Scientist: The target is a bacterial 5-proFAR isomerase: MEFRPCIDIHNGKVKQIVGGSLKDAGDQATENFVAEQDAAYFAKLYQKEGIKGGHIILLNPVSSEYYKATREQAEHALRAYPGGLQIGGGVTAENAKEFLDAGASHVIVTSYVFRDGKINYDNLKRLKAAVGREHLVLDLSCRKKEDTYYIVTDRWQKFTDEEVSTVLLDELSSYCDEFLIHAVDVEGKAKGIEKELVKMLGEWGKIPVTYAGGVGSFEDLLELKKLGNNRLNVTIGSALDLFGGPMAYDKVLQYMKKE

The starting nanobody, numbered sequentially along its chain: QVQLQESGGGLVQAGGSLRLSCAASGQLSSVKAMGWFRQAPGKEREFVALILLKYGIKYYADSVQGRFTISRDNAETTVYLQMNSLKPEDTAVYYCAADEEFSFDFNTPYVYWGQGTQVTVSS

Folding the sequences together gives this model.
């Protein structure tokens, strides 16, 4: 299990956003905290510890008047840690290479590869052709509806018809190097992990999977390791002390080295 | 135990500035964060600004970002809130807080509160 930290950028600032509270209309989000430090500060902090595979998320749509400022923050962070970070938010086949040229190890794709609630394989193939599978991460953020985890898009506001299942993971694994799985219903709440989702992801385990959502304690990390068969990487967001939570960054690093 | 003593509140016109101070004393080695919260009449206490003492990382509520600055006197354990471009909606009792647990959940027993200082912004 590897620790995969995050840097969320909204309106040109590093922020912590409560999961499921984003709105697609305009550049309004309910955020908890706005950091004074820029994205490059956090990138350098992660580089100091040799942490790879963390991710930057651009939380403004490309059409936003704030997109330029948000992207400039992200590009500074990418240059501060070349090859160390992944980047997502508004990625398409047309712009993906720009992020890699700026220093990203991978681009993270969500909405571009969905159309009418289904996977858009044409766009997925275009993106794979543009940058290669070794530079792609598919973000399969999901919410539980009845007993099934469905992929959600449009900043977690819209259900698709696609279920996060071993069949879908097998199908998509030839197109990407890694899956990023946000458990949206528990994201930013530090109230425990999505246990059934974690079990399924750990049983599958064919390419790297990073799990995000609900980790608020070291007990949650132990449970993630056990239920995930030690095959899942983890993103810790608002629970991390760097973002004002109770989990000490130094202790998380120690836990990952020991285990 | 940690004791917090606030000062610097008062009456100021809109567009004006004010500086709050919070002197901390007691068993400070366990304190990991210090900050400011405010409560307007009939409203819930809300976050204003916070500094993480180990890393020096500073956070602001969106409503005060760019107008307020939190800082610390390293020679003494005093935390300041510089409030610029004040608005009538900034009128509240401002509380200093110290936190041993690196949490923004200030309902735990590891959070210490000052008595509060009144800030009133007239139009």
């Amino acid at each position: 299990m590897e620790f995969r930290p995050c840097i969320d950028i909204h309106n040109g600032k590093v922020k912590q956003i409560v999961g499921g509270s984003l709105k697609d209309a305009g550049d309004q989000a309910t955020e908890n905290f706005v950091a004074e430090q820029d994205a490059a500060y956090f990138a350098k902090l992660y580089q100091k510890e040799g942490i790879k595979g963390g991710h930057i998320i651009l939380l403004n749509p490309v059409s936003s008047e704030y997109y330029k400022a948000t992207r400039e923050q992200a590009e500074h962070a990418l240059r501060a840690y070349p090859g160390g970070l992944q980047i997502g938010g508004g990625v398409t086949a047309e712009n993906a290479k720009e992020f890699l040229d700026a220093g990203a190890s991978h681009v993270i794709v969500t909405s571009y590869v969905f159309r009418d609630g289904k996977i858009n394989y044409d766009n997925l193939k275009r993106l794979k052709a543009a940058v290669g599978r070794e530079h792609l991460v598919l973000d399969l953020s999901c919410r539980k509806k009845e007993d099934t985890y469905y992929i959600v898009t449009d900043r977690w506001q819209k259900f698709t018809d696609e279920e996060v299942s071993t069949v879908l993971l097998d199908e998509l694994s030839s197109y990407c190097d890694e899956f990023l799985i946000h458990a949206v219903d528990v994201e930013g709440k530090a109230k425990g992990i999505e246990k059934e989702l974690v079990k399924m992801l750990g049983e599958w385990g064919k390419i790297p999977v990073t799990y995000a959502g609900g980790v608020g304690s070291f007990e949650d990390l132990l449970e993630l390791k056990k239920l995930g068969n030690n095959r899942l990487n983890v993103t810790i967001g608002s629970a991390l002390d760097l973002f004002g939570g109770p989990m000490a960054y130094d202790k998380v690093l120690q836990y990952m080295k020991k285990e | 135990q940690v004791q917090l003593q606030e000062s610097g509140g008062g009456l100021v016109q809109a567009g004006g500035s004010l500086r709050l101070s919070c002197a901390a004393s007691g068993q400070l080695s366990s304190v990991k964060a210090m900050g400011w919260f405010r409560q307007a009449p009939g409203k819930e206490r809300e976050f204003v600004a916070l500094i993480l003492l180990k890393y020096g990382i500073k956070y602001y509520a969106d409503s005060v970002q760019g107008r307020f600055t939190i800082s610390r006197d390293n020679a003494e354990t005093t935390v300041y809130l510089q409030m610029n471009s004040l608005k009538p909606e900034d009128t509240a009792v401002y509380y200093c807080a110290a936190d041993e647990e690196f949490s923004f959940d200030f309902n735990t027993p590891y959070v210490y509160w000052g008595q509060g200082t009144q800030v009133t912004v007239s139009s």

No binding was measured; all structures and outcomes here are computed predictions.

What is the expected binding outcome of K54L/E101D/F104P? In the binder, CDR2's K54 forms a salt bridge with target D250, while in CDR3, E101 grazes target P246 and F104 rests on F33, F243 and G244.

Colleague: Probably greatly diminished binding, with no reliable pose, so the starting design stays. Losing a charge pair or forcing proline into the loop could hurt, but the edits' effects can't be separated.

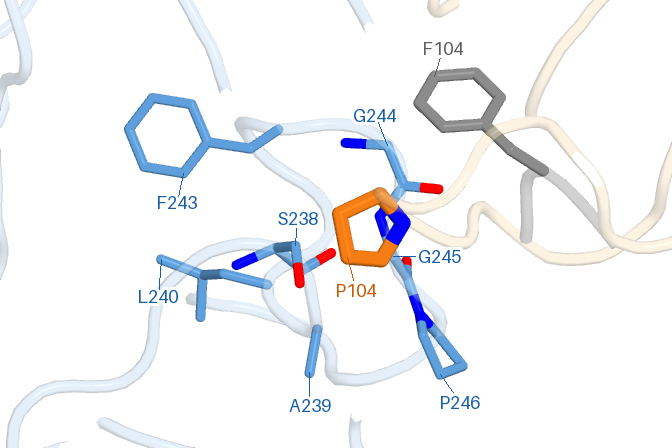
F104P on the earlier pose near target F243, G244 and P246, with the old side chain gray, the new orange and target residues blue. These views use one predicted model apiece and draw its polar contacts as dashes; the discussion ignores those that don't recur across predictions.

Scientist: Suppose the next step introduces I57T. This CDR2 isoleucine sits against target Q37, Y41, F42 and L242. What happens to binding?

Colleague: Predicted binding decreases sharply, and no convincing complex forms. Threonine is smaller and polar, so it probably leaves this largely hydrophobic patch poorly filled. I57 stays.

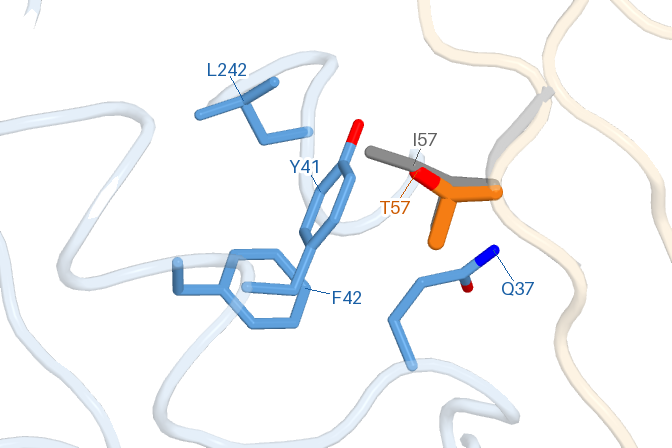
I57T on the earlier pose, with target Q37, Y41, F42 and L242.

Scientist: How's binding affected by E100N, at a CDR3 position without steady target contact?

Colleague: Positively, in the prediction, and it becomes the running best. N100 makes no lasting contact either, but binder F106 now meets target F33. Removing the charge may help the loop settle.

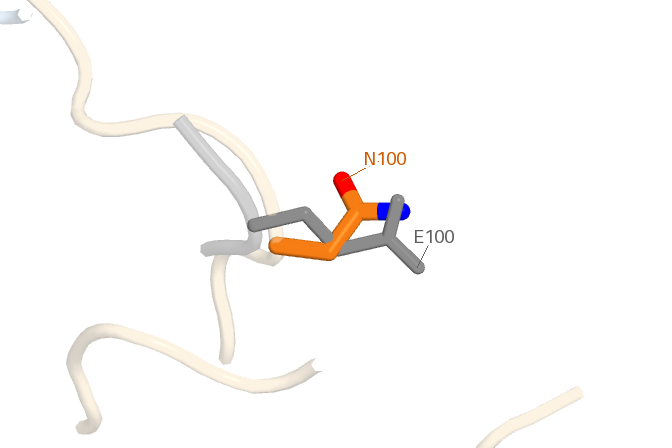
E100N, with no target residue close enough to draw.

Scientist: Should F102N be considered a downgrade from the running best? F102, in CDR3, only brushes target D241, G244, G245 and P246.

Colleague: No, the model suggests a lateral move, and it isn't kept. Asparagine loses those light contacts, which apparently contribute little.

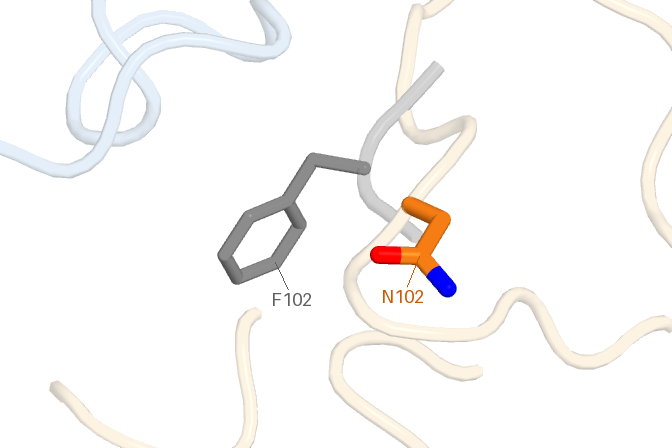
F102N, with the old binder on the new pose and no target residue nearby.

Scientist: Does Y59S make the binder stick better? This CDR2 tyrosine lies against target F33, A35, L242 and F243 and hydrogen-bonds to the L242 backbone.

Colleague: No, predicted binding is far worse, with no dependable pose. Serine likely can neither cover that nonpolar surface nor reach the backbone. The edit is dropped.

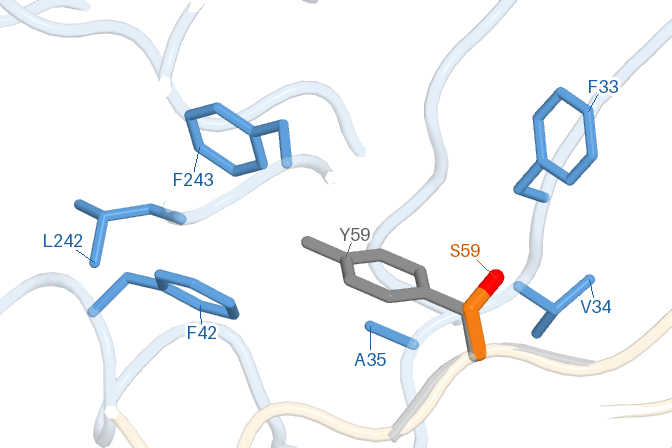
Y59S on the earlier pose, with target F33, A35, L242 and F243.

Scientist: Predict which way D105Q shifts affinity. D105, in CDR3, has no stable contact with the target.

Colleague: Upward; affinity likely rises, and the edit joins E100N. Q105 also lacks steady contact, while binder L50 takes over from F106 against target F33. Again an acidic loop residue becomes an amide, but the contacts don't explain the gain.

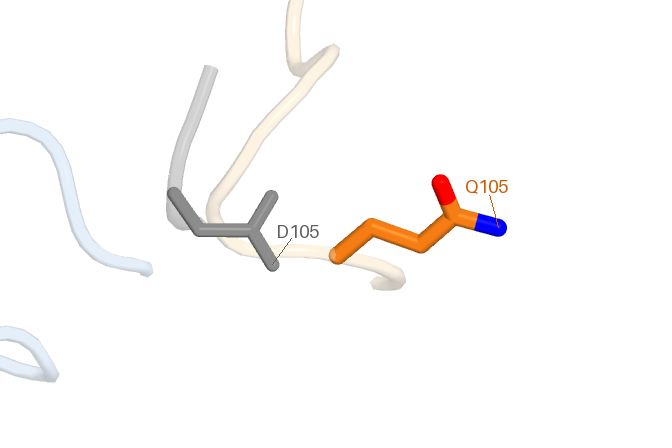
D105Q, with the old binder on the new pose and no target residue nearby.

Scientist: What should we expect from F102N in this background, where F102 leans on target D241, G244 and G245?

Colleague: Probably unchanged binding, so the running best stands. N102 touches P246 instead, suggesting that this position can trade one contact for another at little cost.

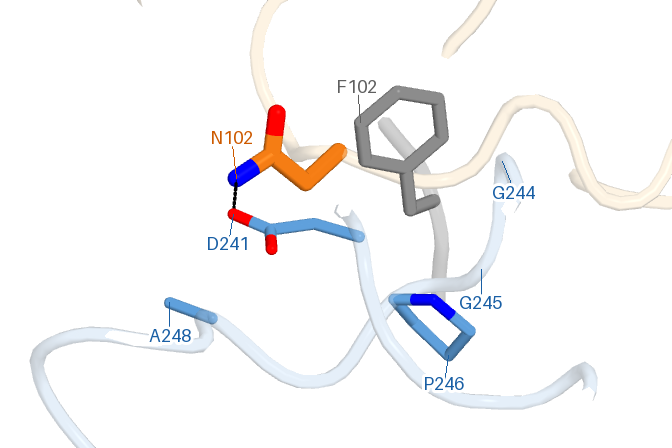
F102N beside target D241, G244, G245 and P246.

Scientist: Say we introduce N107E, at another CDR3 position with no consistent target contact. What happens?

Colleague: Predicted binding stays put, and the edit is left behind. E107 finds no partner either, so negative charge doesn't seem harmful everywhere in this loop.

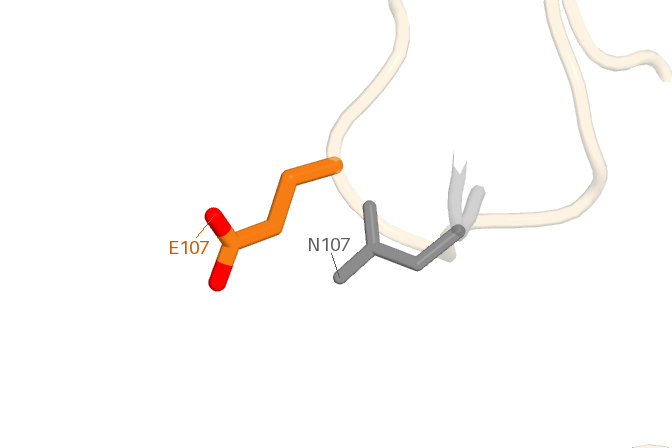
N107E, with the old binder on the new pose and no target residue nearby.

Scientist: How's binding affected by Y55E/G56N/S103D? In CDR2, Y55 touches target D241, L242 and Y249 and has a backbone hydrogen bond to Y41, while G56 has one to Q37. CDR3's S103 has no steady contact.

Colleague: Very negatively, by the prediction: no credible pose emerges, and none is kept. Glutamate replaces an aromatic ring near acidic target D241, and the turn may need glycine's flexibility, but no single edit can be blamed.

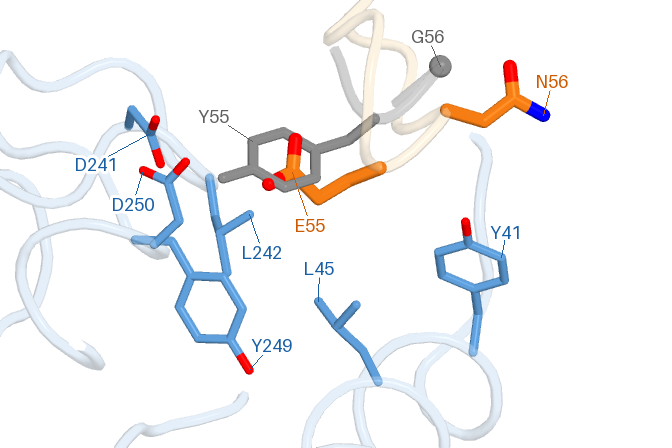
Y55E/G56N near target Y41, D241, L242, Y249 and D250.

Scientist: Is Y59W a downgrade? Y59 currently contacts target F33, A35 and F243 and hydrogen-bonds to the L242 backbone.

Colleague: No, a predicted upgrade, and the new running best. Tryptophan keeps those interactions and also reaches target K15, Q16, V34 and L242. Its broader ring probably fills the site better while still offering a hydrogen-bond donor, which fits serine's poor showing.

Elsewhere, binder F106 settles on target F33 and F243 as L50 leaves F33. Binder D62 exchanges its K15 salt bridge for contact with N32, and F102 leaves G245.

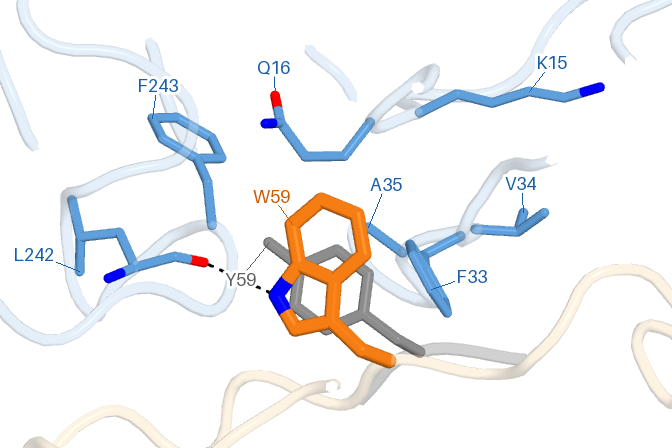
Y59W among target K15, Q16, F33, V34, A35, L242 and F243.

Scientist: With W59 in place, does F102N make the binder stick better? F102 now lies against target D241, P246 and A248.

Colleague: No, modelled binding stays roughly where it was, and F102 remains. N102 retains only the A248 contact, so the ring again looks dispensable.

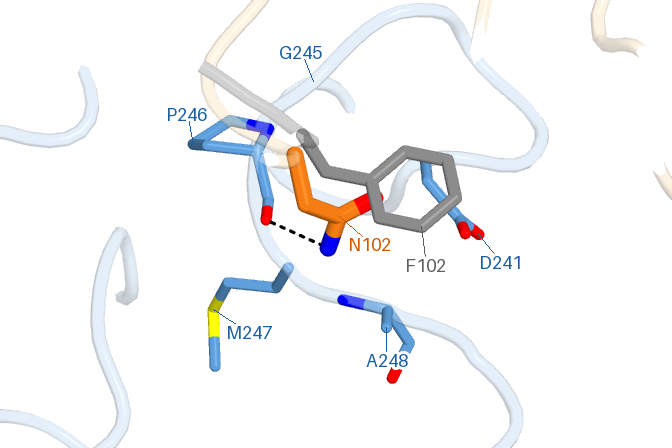
F102N near target D241, P246 and A248.

Scientist: Which way does F102N/S103R/F104N shift affinity? F102 has those same partners, S103 skims target P246, and F104 no longer has a steady contact.

Colleague: Upward; affinity likely rises, and all three carry forward. N102 rests on target P246, R103 brushes G244 through P246, and N104 grazes G244. Binder Q105 gains a backbone-to-backbone hydrogen bond with G244, so the loop may fit this glycine-rich stretch better. F102N alone makes no appreciable difference, which points to the other edits or the combination.

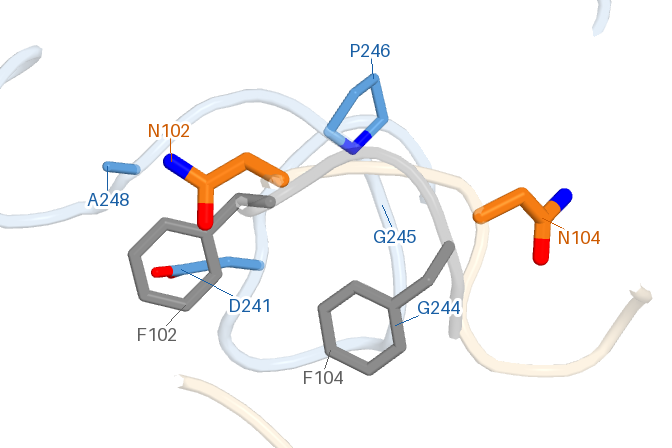
F102N/F104N beside target D241, G244, G245 and P246.

Scientist: What is the expected outcome of I57F? I57 is nestled against target Y41, F42 and L242.

Colleague: Probably much weaker binding, with no trustworthy pose, so I57 stays. Phenylalanine is hydrophobic but likely too bulky. Taken with threonine, this suggests that both shape and nonpolar character matter.

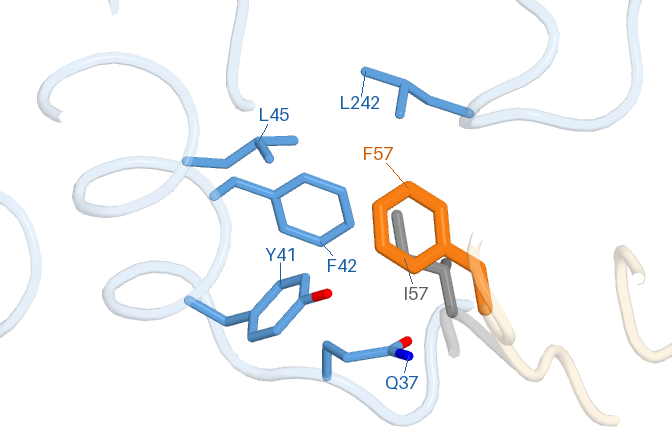
I57F among target Y41, F42, L45 and L242.

Scientist: Suppose we introduce F106Y, where the CDR3 ring contacts target F33, F243 and G244. What happens to binding?

Colleague: Predicted binding decreases greatly, and the edit is dropped. Y106 keeps F33 but loses F243 and G244. Binder N102 gains contact and a hydrogen bond with target D241, without making up for it. The added hydroxyl probably fits poorly in this snug, mostly nonpolar spot.

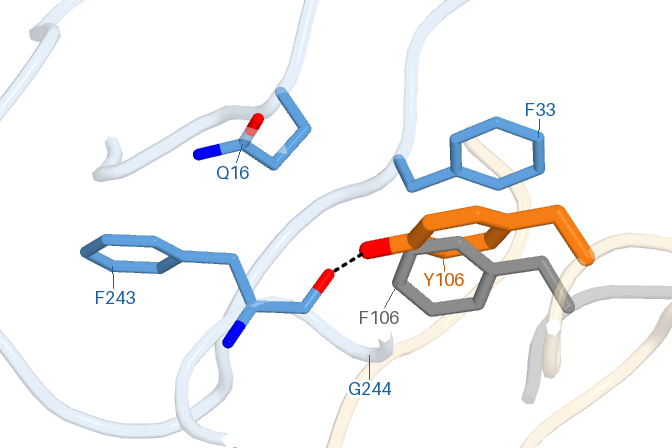
F106Y beside target Q16, F33, F243 and G244.

Scientist: Which design comes out best, then?

Colleague: The one carrying Y59W/E100N/F102N/S103R/F104N/D105Q. It has a confidently modelled interface and is predicted to bind far better than the start: QVQLQESGGGLVQAGGSLRLSCAASGQLSSVKAMGWFRQAPGKEREFVALILLKYGIKWYADSVQGRFTISRDNAETTVYLQMNSLKPEDTAVYYCAADNENRNQFNTPYVYWGQGTQVTVSS

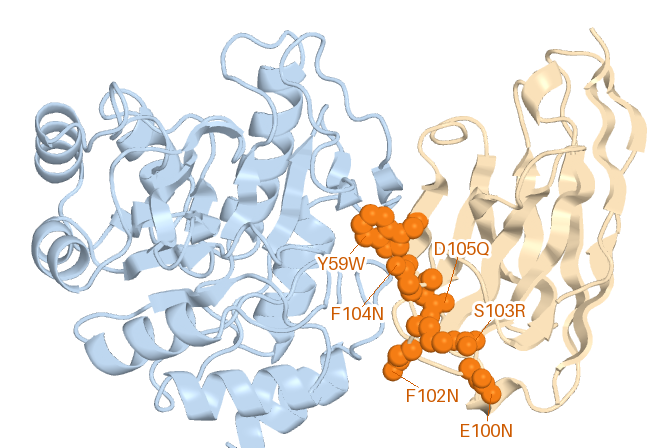
The final complex, with the target pale blue, the binder pale orange and side chains changed from the start as orange spheres.

Scientist: What does this target want from a binder?

Colleague: The predictions favor a closely fitted hydrophobic core: isoleucine at binder position 57 against target Y41, F42 and L242, tryptophan at 59 spanning F33 and F243 and bonding to the L242 backbone, and phenylalanine at 106 against F33, F243 and G244.

Around it, binder K58 and Y60 make backbone hydrogen bonds with target E36 and V34, K58 also pairs with E36's charge, K54 pairs with D250, and Y55 covers L242 and Y249. These look worth keeping, along with G56, though none is tested alone.

In CDR3, the predictions favor neutral amides over acids at 100 and 105 and a backbone that meets target G244, while 102 and 107 tolerate the swaps tried. They argue against a smaller polar residue or a bulky ring at 57, a small side chain at 59, and a hydroxyl on the ring at 106.